Q: Which surface of the target does this minibinder cover? The target is a dissimilatory sulphite reductase D domain-containing protein from Chloroflexota, and the binder has 77 residues.

Target: MSDEVTQELKDQIVEFFRKKGKMLTHRDVASGLSLDHKLCKKALTELVNAGTLEFTSFGGATFIKLPDA

Starting binder: SYRLVRIKEILVFISKKGKVPVIIYDENDKQYGQEVSSSQFKKLAKDEYEVIIDNVTITLKKGGTVLVDEKGEFKAN

Computed backbone of the complex, before any changes:
Amino acid sequence: MSDEVTQELKDQIVEFFRKKGKMLTHRDVASGLSLDHKLCKKALTELVNAGTLEFTSFGGATFIKLPDA
Amino acid sequence: SYRLVRIKEILVFISKKGKVPVIIYDENDKQYGQEVSSSQFKKLAKDEYEVIIDNVTITLKKGGTVLVDEKGEFKAN
Repeated sequence: MSDEVTQELKDQIVEFFRKKGKMLTHRDVASGLSLDHKLCKKALTELVNAGTLEFTSFGGATFIKLPDA
Repeated sequence: SYRLVRIKEILVFISKKGKVPVIIYDENDKQYGQEVSSSQFKKLAKDEYEVIIDNVTITLKKGGTVLVDEKGEFKAN
């Protein structure tokens, strides 16, 4: 019922980045996990705010990635 | 040089860290945009935003246009 981002969703997204092993766009994540675009955006924003993910730029585009170790 | 880009979609991430990636997609789904500070950004409505670039306010609206430089970052008129 709620558009709330769950911890389970956040864990699913982080694991997706771990499996891919590279930086991804918002559309890559939403498509790859079959997520509603608004829900995906909200979840990615929360993960970036928490420092779990970060934004980066490449070739004039904005990507999201796991922070370097 | 700059190019005029037609805006198909706008994606903005509003973070607590005071940075706002402002992204647009053109008709071919190519990304353009830049990160701005929260003080340089304002949401006006659904699919409509203001961004301050070099002390000039530009408006980003779905279906509108925006100038971009060779890097793909926003350019004031």

A: It covers the target's helical residues His26, Arg27, Lys41 and Asn49 and strand residues Phe55, Ala61 and Thr62, mostly using three strands of its own. All structures and binding effects here come from calculation, not experiment.

Q: The binder's Glu9, in the first strand, forms a salt bridge with target Arg27. What does Glu9→Lys do?

A: It is predicted to impair binding, so the starting design remains the running best. No reliable bound arrangement emerges, plausibly because lysine puts a positive charge beside the positive arginine.

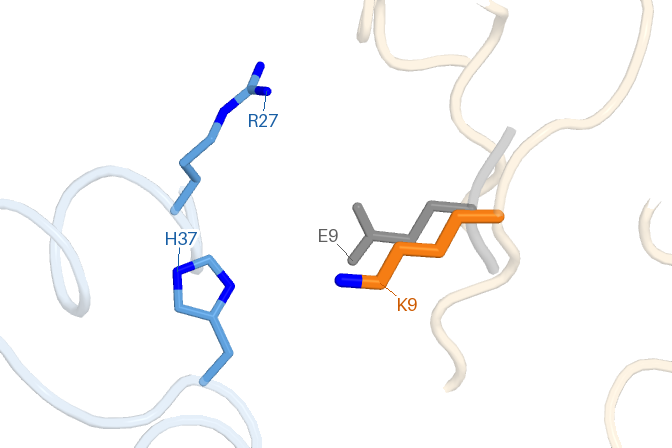
Glu9→Lys is shown with target Arg27 and His37, with the old side chain gray, the new one orange and target residues blue. In every panel, a dashed line is a polar contact in that particular model; the text goes by what most predictions agree on, which may be fewer bonds.

Q: Ser15, further along that strand, grazes target Asn49. What about Ser15→Thr?

A: The predicted gain is large, and this mutant becomes the running best. Thr15 lightly touches target Val48, Asn49 and Phe55, while binder Lys17 now rests against Asn49. The added methyl may fill a small gap, and threonine's branched shape may steady the strand.

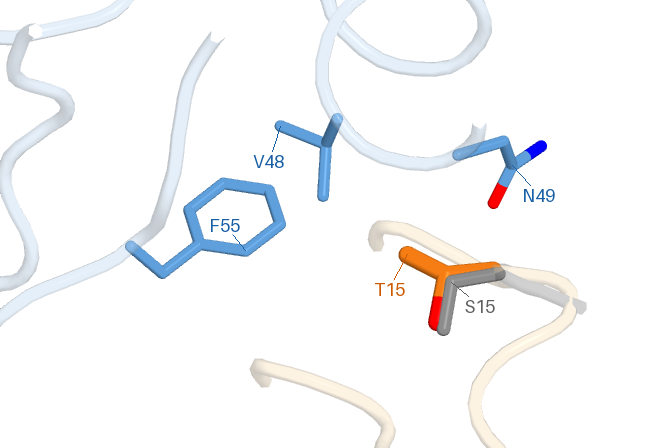
Ser15→Thr is shown with target Val48, Asn49 and Phe55.

Q: In the binder's second strand, Tyr25 lies against target Arg27. How does Tyr25→Trp fare?

A: The predicted effect is negative. Tryptophan still lies against Arg27, so the contacts do not explain the loss.

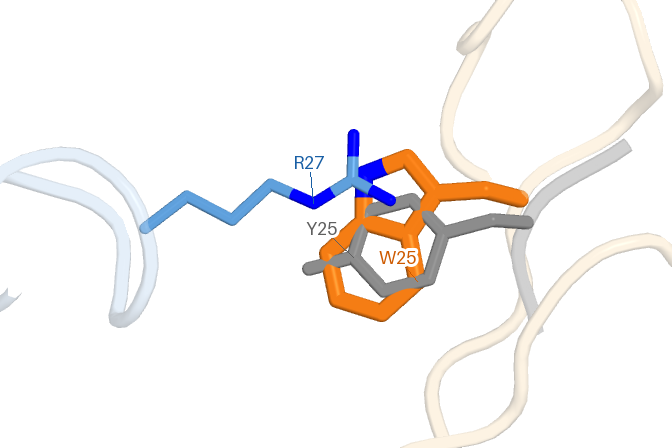
Tyr25→Trp is shown beside target Arg27.

Q: Phe13, in the binder's first strand, nestles among target His26, Lys41 and Phe55. What happens with Phe13→Gln?

A: There is a large predicted loss. The mutant cannot be placed on the target with confidence, probably because a flexible, polar amide replaces the ring's broad nonpolar surface.

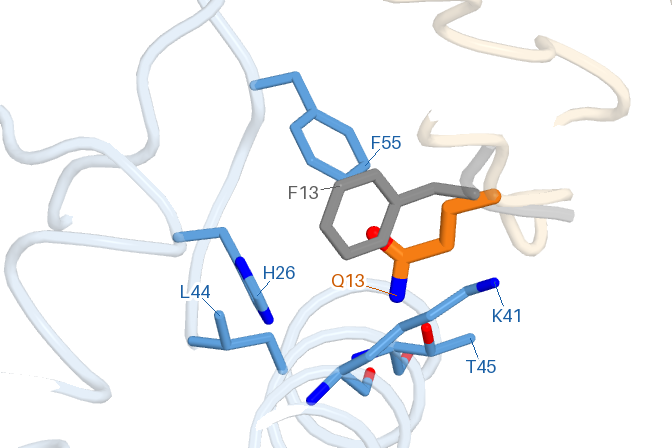
Phe13→Gln is overlaid on the earlier design's pose, near target His26, Lys41 and Phe55.

Q: The binder's loop residue Lys71 brushes target Gly59 and Gly60. Does Lys71→Thr matter?

A: Predicted binding is essentially unchanged, and the running best keeps lysine. Threonine brushes the same glycines, suggesting that this side chain contributes little.

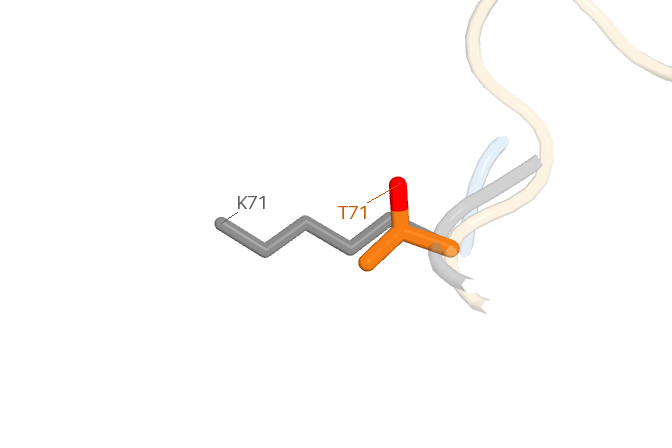
Lys71→Thr is shown with no target residue near enough to draw.

Q: Ile23, in the binder's second strand, sits against target Thr62. What follows from Ile23→Tyr?

A: It is predicted to impair binding greatly. The binder's placement becomes uncertain; the longer, rigid ring may not fit where compact isoleucine does.

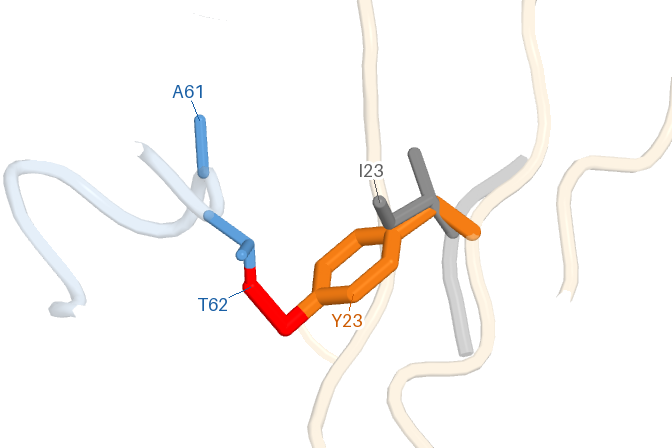
Ile23→Tyr is shown with target Ala61 and Thr62.

Q: Val12, in the binder's first strand, hydrogen-bonds through its backbone to target Lys41. What about Val12→Asp?

A: The predicted effect is strongly negative. Yet the backbone bond survives, Asp12 adds a salt bridge to Lys41, and binder Thr15 settles against target Phe55. These contacts do not account for the result. Aspartate's poor fit to strands, or the cost of stripping water from its charge, might.

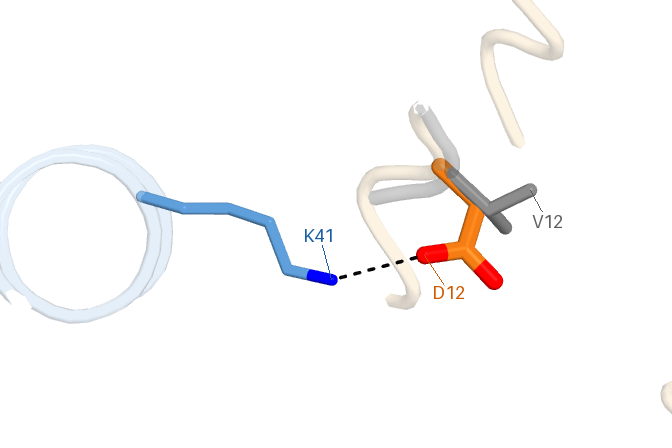
Val12→Asp is shown beside target Lys41.

Q: How does Phe13→Tyr fare, at the binder ring touching target His26, Lys41 and Phe55?

A: It brings a large predicted loss. Tyrosine keeps Lys41 and Phe55 but loses its packing with His26, while binder Asp29 gains packing against target Arg27. The hydroxyl may crowd the site or be buried without a partner.

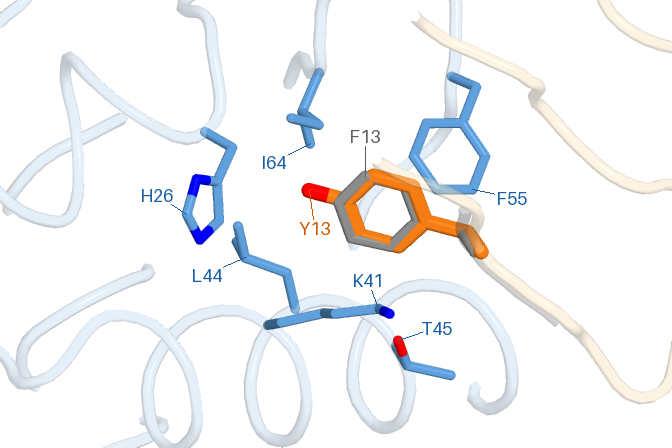
Phe13→Tyr is shown among target residues including His26, Lys41 and Phe55.

Q: And Phe13→Glu, replacing that same ring next to target Lys41 with an acid?

A: Predicted binding is much impaired, and no dependable complex emerges. Any attraction to the lysine probably cannot repay lost ring packing and the burial of a charge.

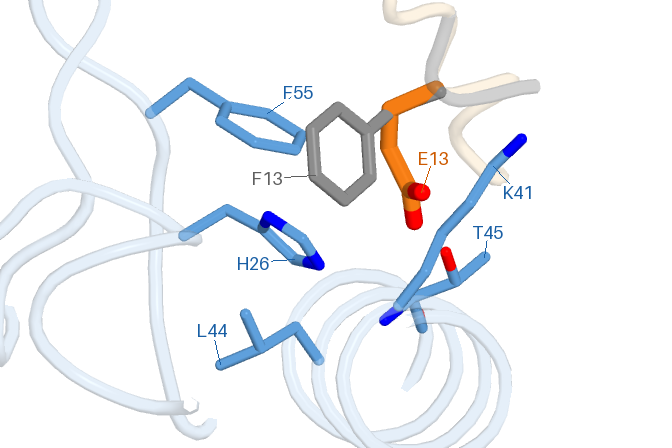
Phe13→Glu is overlaid on the earlier design's pose, near target His26, Lys41 and Phe55.

Q: Pro21, in the binder's second strand, contacts target Phe55. What does Pro21→His do?

A: It is predicted to improve binding, and joins Thr15 in the running best. His21 still contacts Phe55; binder Gln31 gains packing against target Thr62, while binder Lys17 loses its packing with target Asn49. Histidine may suit the neighboring aromatic ring, and it restores a backbone NH that could help the strand.

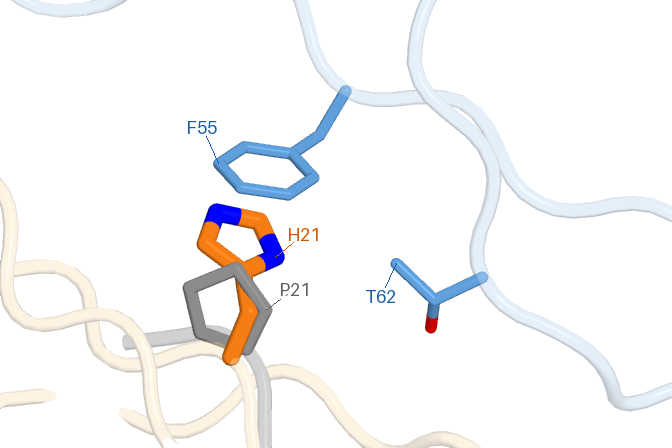
Pro21→His is shown with target Phe55 and Thr62.

Q: Binder Thr15 lightly touches target Val48, Asn49 and Phe55. What happens with Thr15→Ala?

A: The predicted loss is large. Alanine grazes only Asn49, and a new backbone hydrogen bond between binder Lys71 and target Gly60 does not compensate. Like serine, alanine misses Val48 and Phe55, suggesting that threonine's reach or strand preference matters.

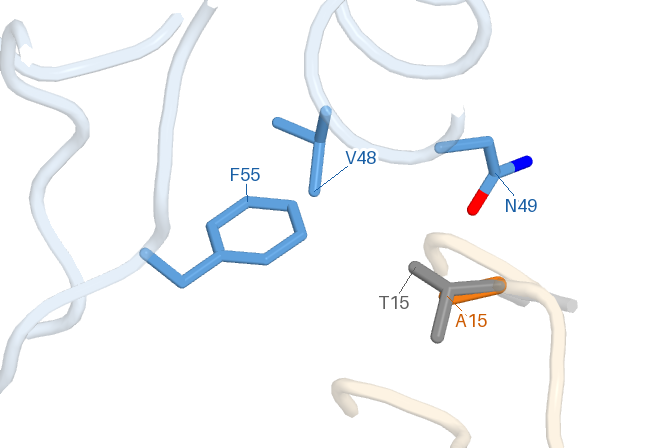
Thr15→Ala is shown with target Val48, Asn49 and Phe55.

Q: What about Tyr25→Ile, where the binder's ring lies against target Arg27?

A: The predicted effect is strongly negative, with no trustworthy bound arrangement. A flat ring probably suits arginine's flat charged group, which would fit tryptophan's smaller loss.

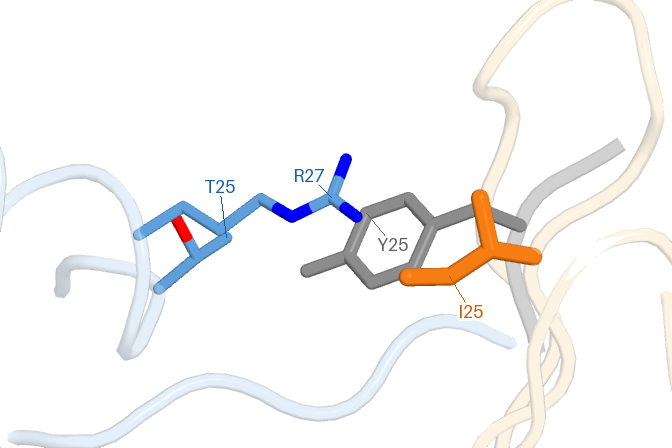
Tyr25→Ile is shown with target Thr25 and Arg27.

Q: Phe13→Trp enlarges the binder ring that meets target His26, Lys41 and Phe55. With what result?

A: It is predicted to impair binding severely. The binding geometry is left unresolved, perhaps because the double ring is too bulky for the site.

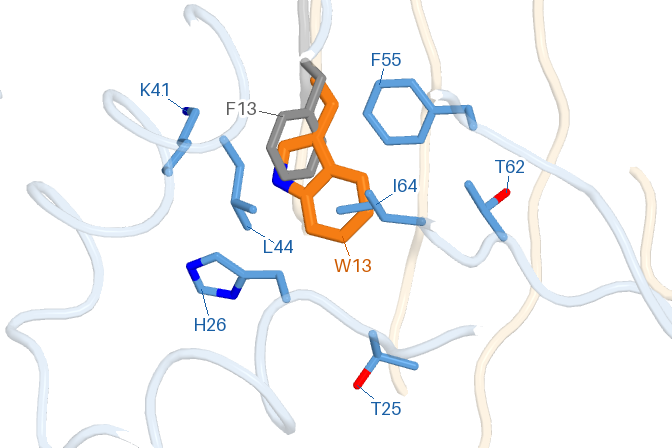
Phe13→Trp is overlaid on the earlier design's pose, near target His26, Lys41 and Phe55.

Q: And Phe13→His, with a smaller ring among those same target residues?

A: This also gives a large predicted loss and no convincing placement. Histidine is likely too small and polar to stand in for phenylalanine.

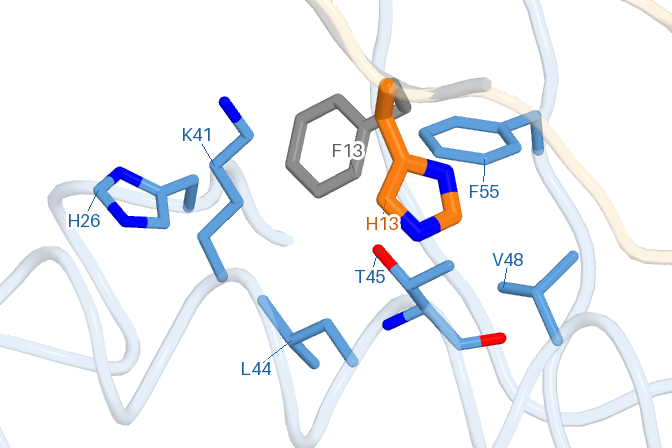
Phe13→His is overlaid on the earlier design's pose, near target His26, Lys41 and Phe55.

Q: Binder Glu9 pairs with the charge of target Arg27. How does Glu9→Gln compare?

A: The predicted effect is strongly negative. A hydrogen bond to Arg27 replaces the salt bridge. Since glutamine is similar in shape and lysine also brings a loss, the negative charge appears to be what counts.

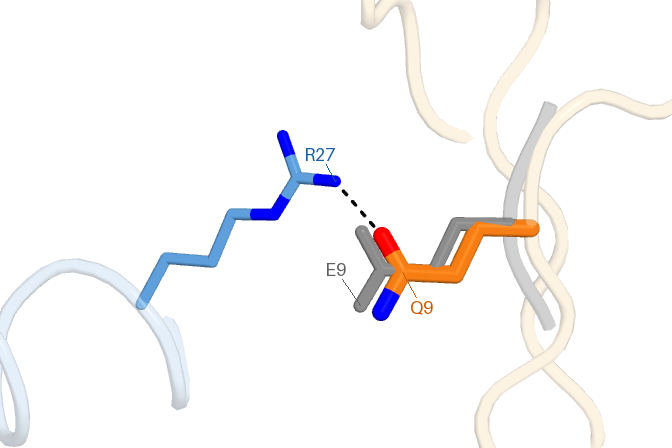
Glu9→Gln is shown beside target Arg27.

Q: Binder His21 rests against target Phe55. What does His21→Trp do?

A: It is predicted to impair binding, so histidine stays. Tryptophan contacts both Phe55 and target Thr62, which leaves the loss unexplained, though its bulk may strain the fit.

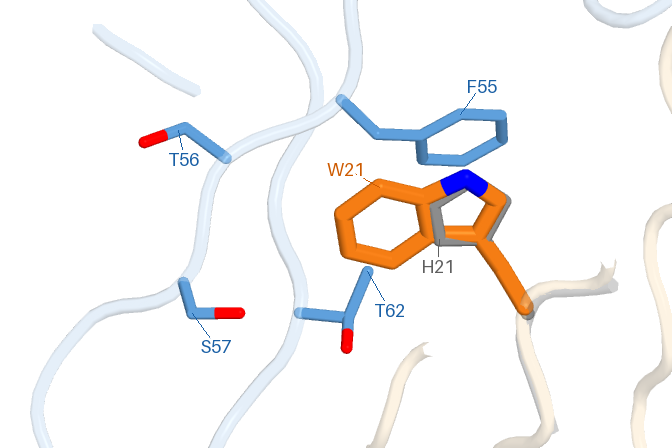
His21→Trp is shown with target Phe55, Thr56, Ser57 and Thr62.

Q: Which design is best overall?

A: Ser15→Thr/Pro21→His, with a large predicted gain over the start and a confidently modelled interface.

Its sequence: SYRLVRIKEILVFITKKGKVHVIIYDENDKQYGQEVSSSQFKKLAKDEYEVIIDNVTITLKKGGTVLVDEKGEFKAN

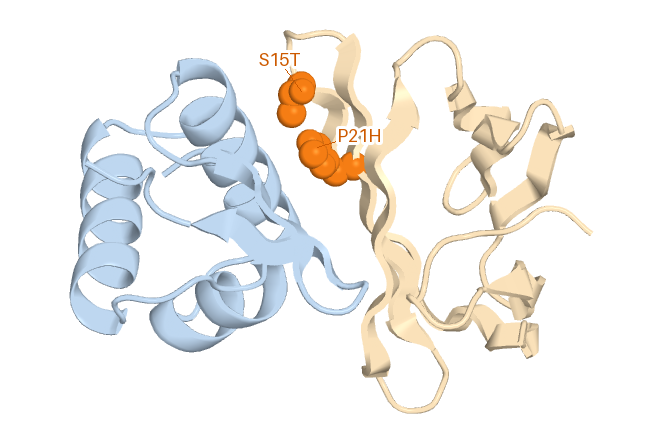
The whole final complex shows the target in pale blue, the binder in pale orange and the side chains that differ from the start as orange spheres.

Q: What does this target want from a binder?

A: The predictions favor phenylalanine at binder position 13, against target His26, Lys41 and Phe55, over every replacement tried, even other rings. Around target Arg27, they favor a negative charge at binder position 9 and a tyrosine ring at 25. Near target Phe55, they prefer small, branched threonine at 15 and medium-sized histidine at 21, and beside target Thr62, isoleucine over tyrosine at 23. The binder's Leu11, Lys16, Asp29, Gln31 and Gly33 also make modelled contacts, but their preferences are untested.

The predictions argue against aspartate in place of binder Val12 and against tryptophan at 13, 21 or 25. On this surface, an extra salt bridge or a larger side chain need not improve predicted binding.